The starting design is an antibody Fv set against a bacterial virulence protein. Its CDR-H3 loop pairs backbone to backbone with a target strand, CDR-H1 and CDR-H2 cover a neighbouring, partly aromatic surface, and the light chain meets a polar loop. All structures and outcomes here are computed rather than measured.

Target sequence: MNSEHEIVLYQVDNTNICVSVYYKDETFWLSQKVMAELFDCSTDNISLHLKNIFHEEELDETATTEIFSVVQREGTRDVTRKVKCYNLDAIIAVGYRVNSKKATRFRRMHLKRK

Starting design, numbered sequentially along each chain: VH: EVQLVESGGGVVQPGRSLRLSCAASGFTFSIYNMHWVRQAPGKGPEWVAVIIPLLDRTHSADSVKGRFTISRDNSFNTLYLQMNSLGPEDTAVYYCARVLPTAKEVSRVMSFEFWGQGTLVTVSS VL: QSVLTQPPSVSGAPGQRVTISCTGSSSNIGGRNSVHWYQQLPGRAPKLLIFDNNKRPSGVPDRFSGSKSGTSASLAITGLQTEDEAYYYCQSYDSSLNARVFGGGTKVTVL

A model of the two together, with the target as the first chain:
């Protein structure tokens, strides 16, 4: 199942760190691990915010969450891996809850485009 | 099939401006990081600039910072490099390039998988 | 001067092995940064040959191999063929410059 989405290597600022971003249904999808890198916080922090967002019904979990299956070459074998990802709406909601320098920059840029 | 085609190169005098274009096809242009890389005659390549989607960030090499601006128009699948205050040190073949994707969530890999044919910029007095 | 140092040229007869060194520092190769290699035929754009130290893209023959140790990297070409005559460039990232950095290139000559 490696043709329903695109994997984009997104560069985190001007660093050598890149994260995989999935593009499907005309939106971006990021895992919790990738959001943690983007916002410079722990994955536990991201998980807590997502739990609160869905519990408070700020967003619908089913509509903003999807599992991606990807095939990749590791050594001499192809390996299928499942990655749970969150769409742009969930990413923005998390970005407004995280208290970090990178999250503050994200919020400023998002507001500027509105 | 991925294609990148640069244009807009030519001979210009020092201090002048020039705008390069890169027409992209065969992939969803709007969601990829896009780069400019240049190569002076007889020299190794030199990274120039990147434009990063999602947050619309750009970064450029210190050698061109403040003079060169990378941009794009997703409606026409076109990458641009606006080059101001050109000097002889900017003489090079300019390539647009796309990074190799990976399925790893976090990676410290940044290699250029696709390159255009290049466009020559000559700055001569 | 290039941030990464390569020999200007190497040569070998058909069928032989040649190696190309790429020497950096703790701010690039020695700083957990991957090394990539490109082949450039005359008049052409660079072509990705080796990425992430030792991985080959689809279509690159297994006679091309890469390795990394400490602050240096190496590209090996075994079974040298006449079409391997080209320039070869290494590339990494430098954390002190916040930039992708390339070597000055090595011309491989097939005798």
């Amino acid at each position: 199942m490696n043709s329903e989405h695109e994997i984009v290597l997104y560069q985190v600022d001007n660093t050598n760190i890149c994260v995989s971003v999935y593009y499907k249904d005309e939106t971006f999808w990021l895992s919790q691990k990738v959001m943690a890198e983007l916002f410079d916080c722990s994955t536990d922090n991201i998980s807590l915010h997502l739990k609160n967002i869905f519990h408070e019904e700020e967003l619908d979990e089913t509509a903003t969450t999807e599992i991606f299956s990807v095939v990749q070459r590791e050594g001499t074998r192809d390996v299928t891996r499942k990655v749970k990802c969150y769409n742009l709406d969930a990413i923005i909601a998390v970005g407004y809850r995280v208290n970090s320098k990178k999250a503050t920059r994200f919020r400023r840029m998002h507001l500027k485009r509105k | 099939e991925v294609q990148l085609v640069e244009s807009g190169g030519g001979v210009v005098q020092p201090g002048r401006s020039l705008r390069l274009s890169c027409a992209a096809s065969g992939f969803t242009f709007s969601i990829y990081n896009m780069h400019w890389v240049r190569q002076a005659p007889g020299k190794g390549p030199e990274w120039v600039a990147v434009i990063i989607p999602l947050l619309d960030r750009t970064h450029s090499a210190d050698s061109v910072k403040g003079r060169f601006t990378i941009s794009r128009d997703n409606s026409f699948n076109t990458l641009y490099l606006q080059m101001n205050s050109l000097g002889p040190e900017d003489t090079a073949v300019y390539y647009c390039a796309r990074v190799l994707p990976t399925a790893k969530e976090v990676s410290r890999v940044m290699s250029f998988e696709f390159w255009g044919q290049g466009t020559l910029v000559t700055v001569s007095s | 001067q290039s941030v990464l140092t390569q020999p200007p040229s190497v040569s070998g007869a058909p069928g032989q092995r040649v190696t190309i060194s790429c020497t950096g520092s703790s701010s690039n190769i020695g700083g957990r940064n991957s090394v990539h290699w490109y082949q450039q035929l005359p008049g052409r754009a660079p072509k990705l040959l080796i990425f992430d130290n030792n991985k080959r893209p689809s279509g690159v023959p297994d006679r091309f191999s890469g390795s990394k140790s400490g602050t240096s990297a190496s590209l090996a070409i075994t079974g040298l063929q006449t079409e391997d005559e080209a320039y070869y460039y290494c590339q990494s990232y430098d954390s002190s410059l916040n930039a992708r950095v390339f070597g000055g290139g090595t011309k491989v000559t097939v005798l």

The first variant combines heavy-chain K104S and S107V, at residues whose backbones hydrogen-bond to target S20 and C18, respectively. Relative to the parent sequence, the pair makes a poorer predicted binder. No reliable pose emerges; the substitutions may disturb the loop shape needed for strand pairing, but their effects cannot be separated.

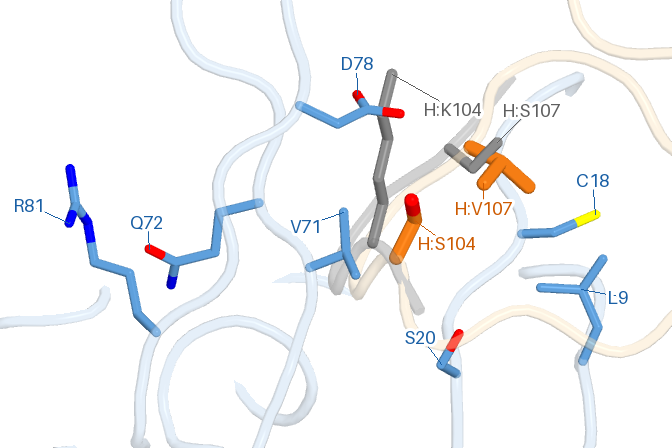
Heavy-chain K104S and S107V near target C18 and S20, with old side chains gray, new ones orange and target residues blue. Dashes in these pictures mark polar contacts in a single prediction; some don't hold up in repeat predictions, and the text doesn't count them.

Heavy-chain A103H and S107W alter an alanine that grazes target I7, S20, Y22 and V70, and the serine paired with C18. Predicted affinity stands below that of the parent sequence. The placement is again uncertain. Both variants enlarge residue 107, suggesting limited room there, though neither tests it alone.

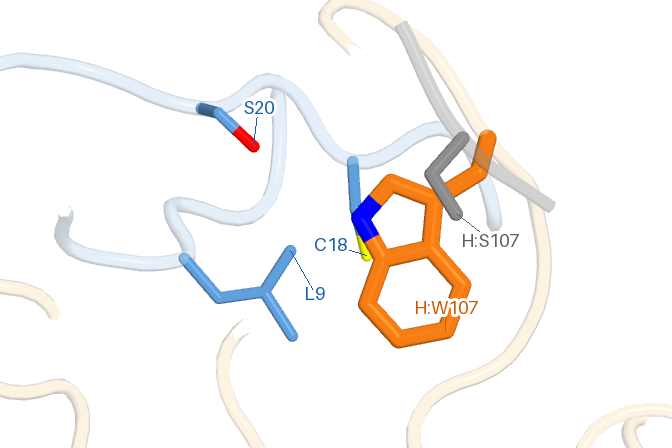
Heavy-chain S107W beside target L9, C18 and S20.

Heavy-chain L55E and D56Q replace a leucine that rests on target F106 and bonds through its backbone to R113, and an aspartate salt-bridged to R113. The model estimates that they diminish binding. It settles on no clear arrangement, but a carboxylate is plausibly a poor substitute for leucine against an aromatic ring.

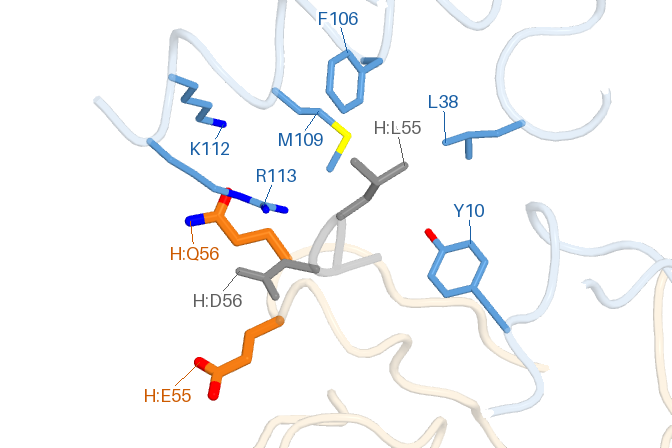
Heavy-chain L55E and D56Q, laid onto the earlier design's pose, near target F106 and R113.

Heavy-chain E105S shortens a glutamate that pairs with the backbone of target S20, hydrogen-bonds to S31 and lies against K33. The variant is expected to bind less well than the parent sequence. Its pose is unresolved; serine probably lacks both the reach to S31 and the charge to complement K33.

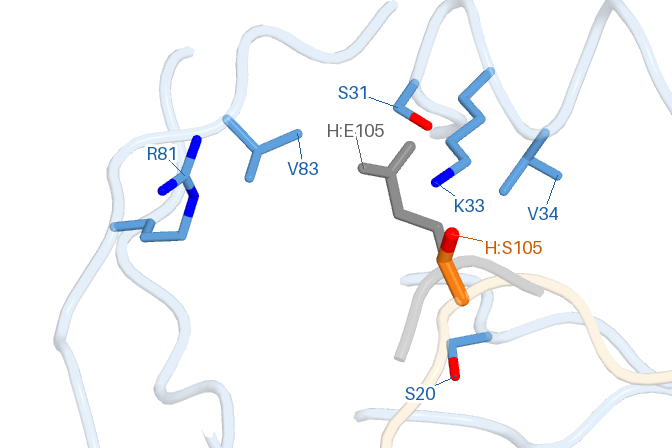
Heavy-chain E105S with target S20, S31 and K33.

Heavy-chain N33V removes an asparagine that hydrogen-bonds to the backbone of target L9. Predicted affinity rises, and the variant becomes the parent sequence. Valine packs against target Y10, and this nonpolar contact seems to be worth more than the bond it replaces. The gain comes even though heavy-chain D56 loses its salt bridge to target R113 and light-chain N98 its bond to target N14.

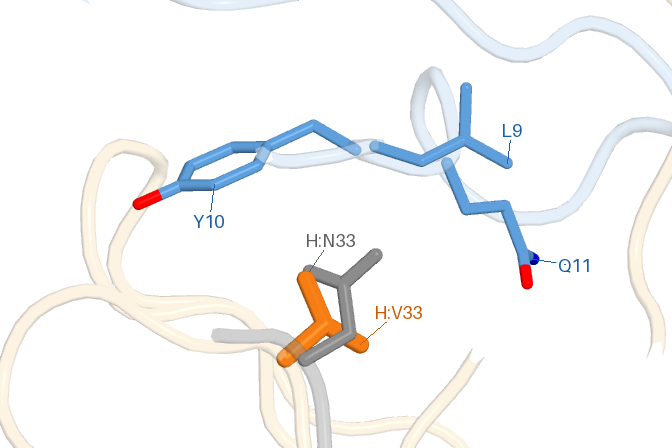
Heavy-chain N33V beside target L9, Y10 and Q11.

Heavy-chain P53F and E105W come next. The proline lies on target Y10 and bonds through its backbone to R113, while the glutamate engages target S20, S31, K33 and now V83. The model estimates a large loss of binding. No dependable pose is found. Tryptophan, like serine, gives up the carboxylate, and replacing proline may also reshape CDR-H2.

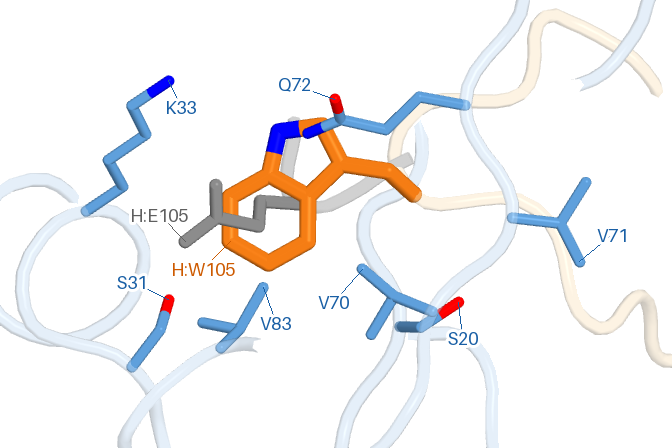
Heavy-chain E105W near target S20, S31, K33 and V83.

Heavy-chain L100V trims a leucine that only brushes target L9. Relative to the parent sequence, it makes a poorer predicted binder. Valine brushes L9 too, and light-chain N98 regains its bond to target N14, so the contacts do not explain the decline.

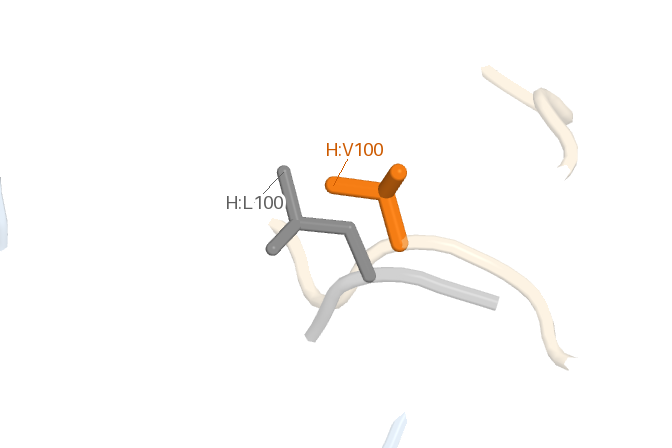
Heavy-chain L100V, with no target residue close enough to be drawn.

Heavy-chain T102V is paired with light-chain N33D. The threonine packs against target L9 and bonds through its backbone to S20; the asparagine hydrogen-bonds to target N16. Computed affinity stands far above that of the parent sequence, and both substitutions are carried forward. The new residues keep those contacts, while target N16 gains hydrogen bonds from the heavy-chain R108 backbone and light-chain R100. Valine may suit the nonpolar L9 better, and aspartate may organize the polar groups around N16, but neither can be credited alone.

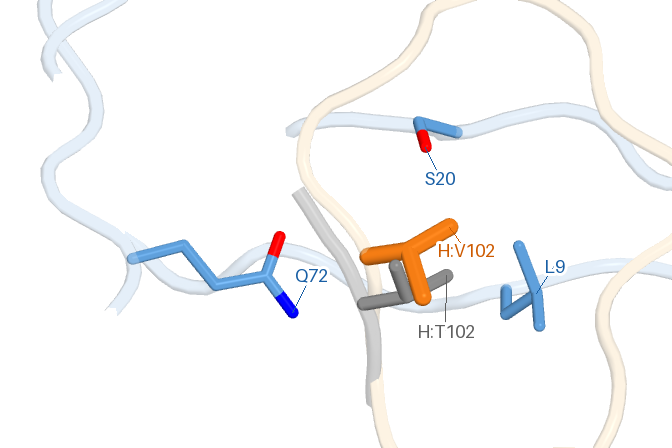
Heavy-chain T102V with target L9, S20 and Q72.

Heavy-chain D56W and light-chain K55Y replace an aspartate that now has no lasting target contact and a lysine lying against target E74. The model estimates that binding diminishes. Tryptophan reaches target M109, but tyrosine merely skims R73, and light-chain R100 loses its bond to target N16. That loss, with the removal of a positive charge beside E74, may outweigh the added packing.

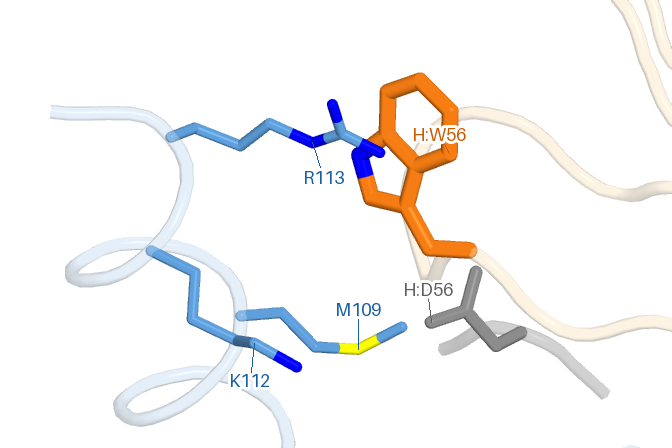
Heavy-chain D56W near target M109, K112 and R113.

Heavy-chain I52T and L54V shrink an isoleucine resting on target Q11 and a leucine set among target Y10, F28 and F106. Together they make a much poorer predicted binder than the parent sequence. Threonine still meets Q11, but valine keeps only F28. Heavy-chain I31 also loses target Y10 and F28, and heavy-chain Y32 its bond to target E6. New packing on target L9 and V19, from heavy-chain V33 and V106, apparently cannot offset the loosened hold on the aromatic patch.

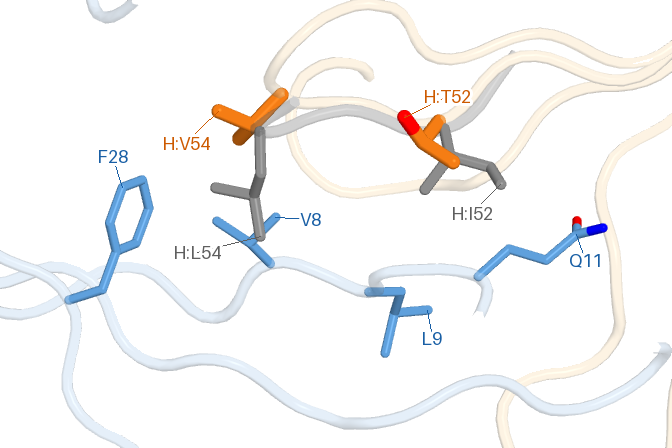
Heavy-chain L54V and I52T near target V8, L9, Q11 and F28, with the old binder laid onto the new pose.

Heavy-chain L54H changes that leucine alone, placing an imidazole where it touches target Y10, F28 and F106. Predicted affinity falls far below that of the parent sequence. The complex cannot be placed with confidence; a flat, polar ring probably matches this hydrophobic site badly.

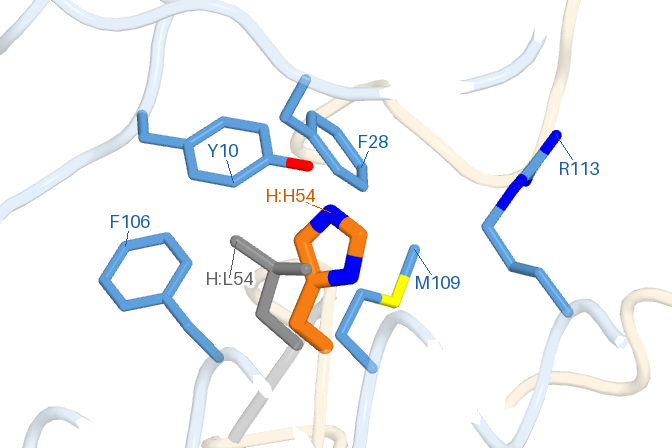
Heavy-chain L54H, laid onto the earlier design's pose, among target Y10, F28 and F106.

Heavy-chain I31F enlarges an isoleucine that packs against target V8, Y23 and F28 and bonds through its backbone to Y10. The model estimates sharply diminished binding. No convincing pose results. Since phenylalanine is also hydrophobic, size or shape is the likelier difficulty.

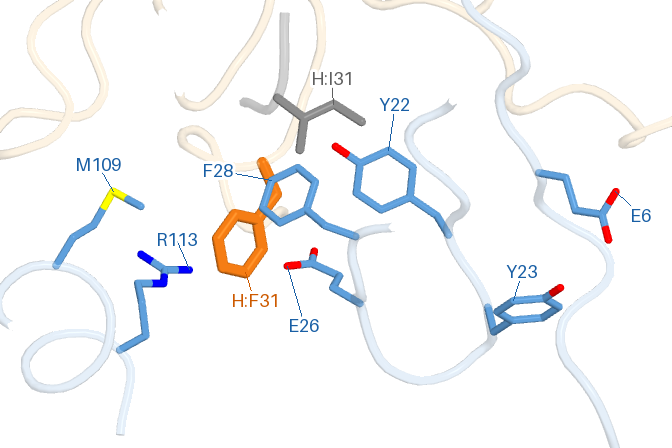
Heavy-chain I31F near target E6, Y23 and F28.

Heavy-chain I31Q changes the same isoleucine, together with V102Y at the valine that contacts target L9 and S20. Relative to the parent sequence, the pair makes a far weaker predicted binder. Glutamine trades the hydrophobic packing for a hydrogen bond to target E6, and tyrosine holds no stable contact. Heavy-chain T28 and Y32 lose their bonds to E6, while heavy-chain L54 and L55 pick up target K112. The interface appears to shift when these compact nonpolar residues are replaced.

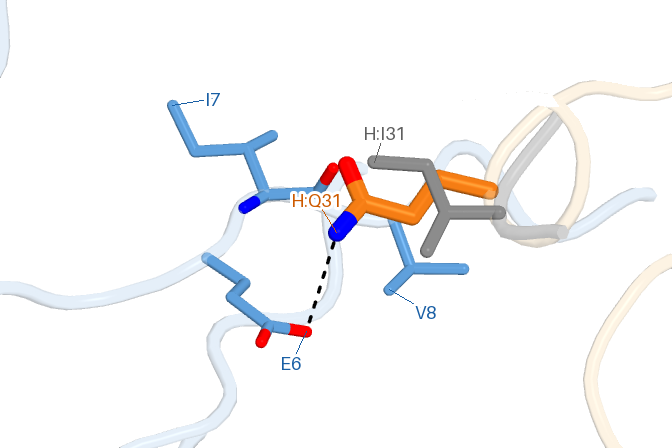
Heavy-chain I31Q near target E6, I7 and V8, with the old binder laid onto the new pose.

Heavy-chain L54F puts another ring at the leucine's site among target Y10, F28 and F106, and light-chain F51L alters a framework residue that grazes target Q72 and R73. Computed affinity stands far below that of the parent sequence. The pose is indeterminate. The light-chain substitution may contribute, but the results with valine, histidine and phenylalanine together suggest that this site selects for leucine's shape.

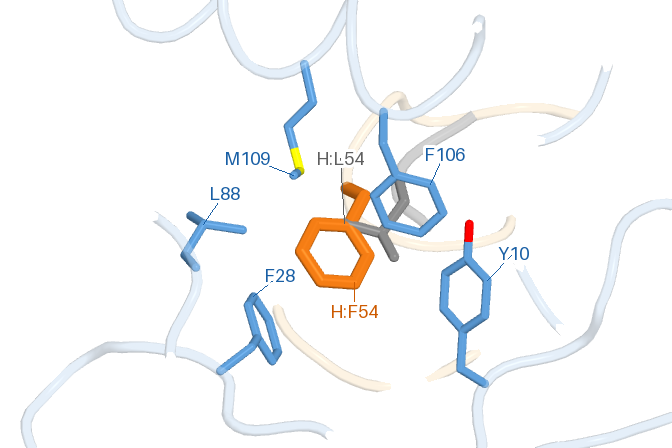
Heavy-chain L54F among target Y10, F28 and F106.

The best design overall carries heavy-chain N33V and T102V with light-chain N33D. It is predicted to bind far better than the starting design, with moderate confidence in the modelled interface.

Final design: VH: EVQLVESGGGVVQPGRSLRLSCAASGFTFSIYVMHWVRQAPGKGPEWVAVIIPLLDRTHSADSVKGRFTISRDNSFNTLYLQMNSLGPEDTAVYYCARVLPVAKEVSRVMSFEFWGQGTLVTVSS VL: QSVLTQPPSVSGAPGQRVTISCTGSSSNIGGRDSVHWYQQLPGRAPKLLIFDNNKRPSGVPDRFSGSKSGTSASLAITGLQTEDEAYYYCQSYDSSLNARVFGGGTKVTVL

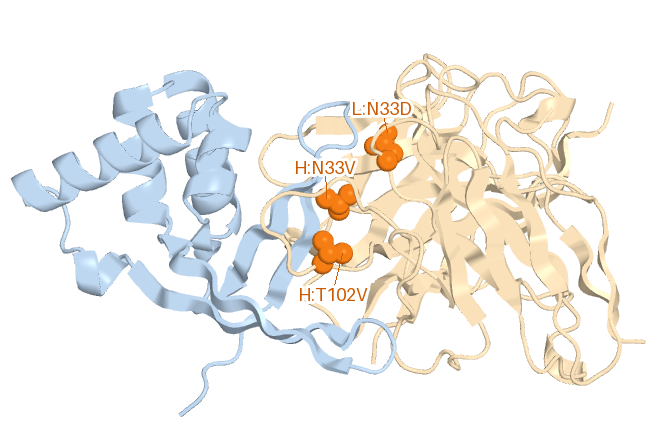
The whole final complex, with the target pale blue, the binder pale orange and side chains that differ from the start as orange spheres.

Against this target, the predictions favor closely fitted aliphatic side chains on the hydrophobic surface: heavy-chain I31 on target V8, Y23 and F28, heavy-chain L54 among target Y10, F28 and F106, and heavy-chain V33 on target Y10. They also favor a CDR-H3 that keeps its backbone pairing with target C18 and S20, with heavy-chain E105 reaching target S31 and K33. Heavy-chain V102 against target L9 and light-chain D33 bonded to target N16 are supported as a pair.

The predictions argue against aromatic or polar replacements at heavy-chain 31 and 54, shortening heavy-chain L54 or L100, and removing the carboxylate at heavy-chain 105. Added bulk along the paired stretch of CDR-H3 is also disfavored, although that evidence comes from combined substitutions.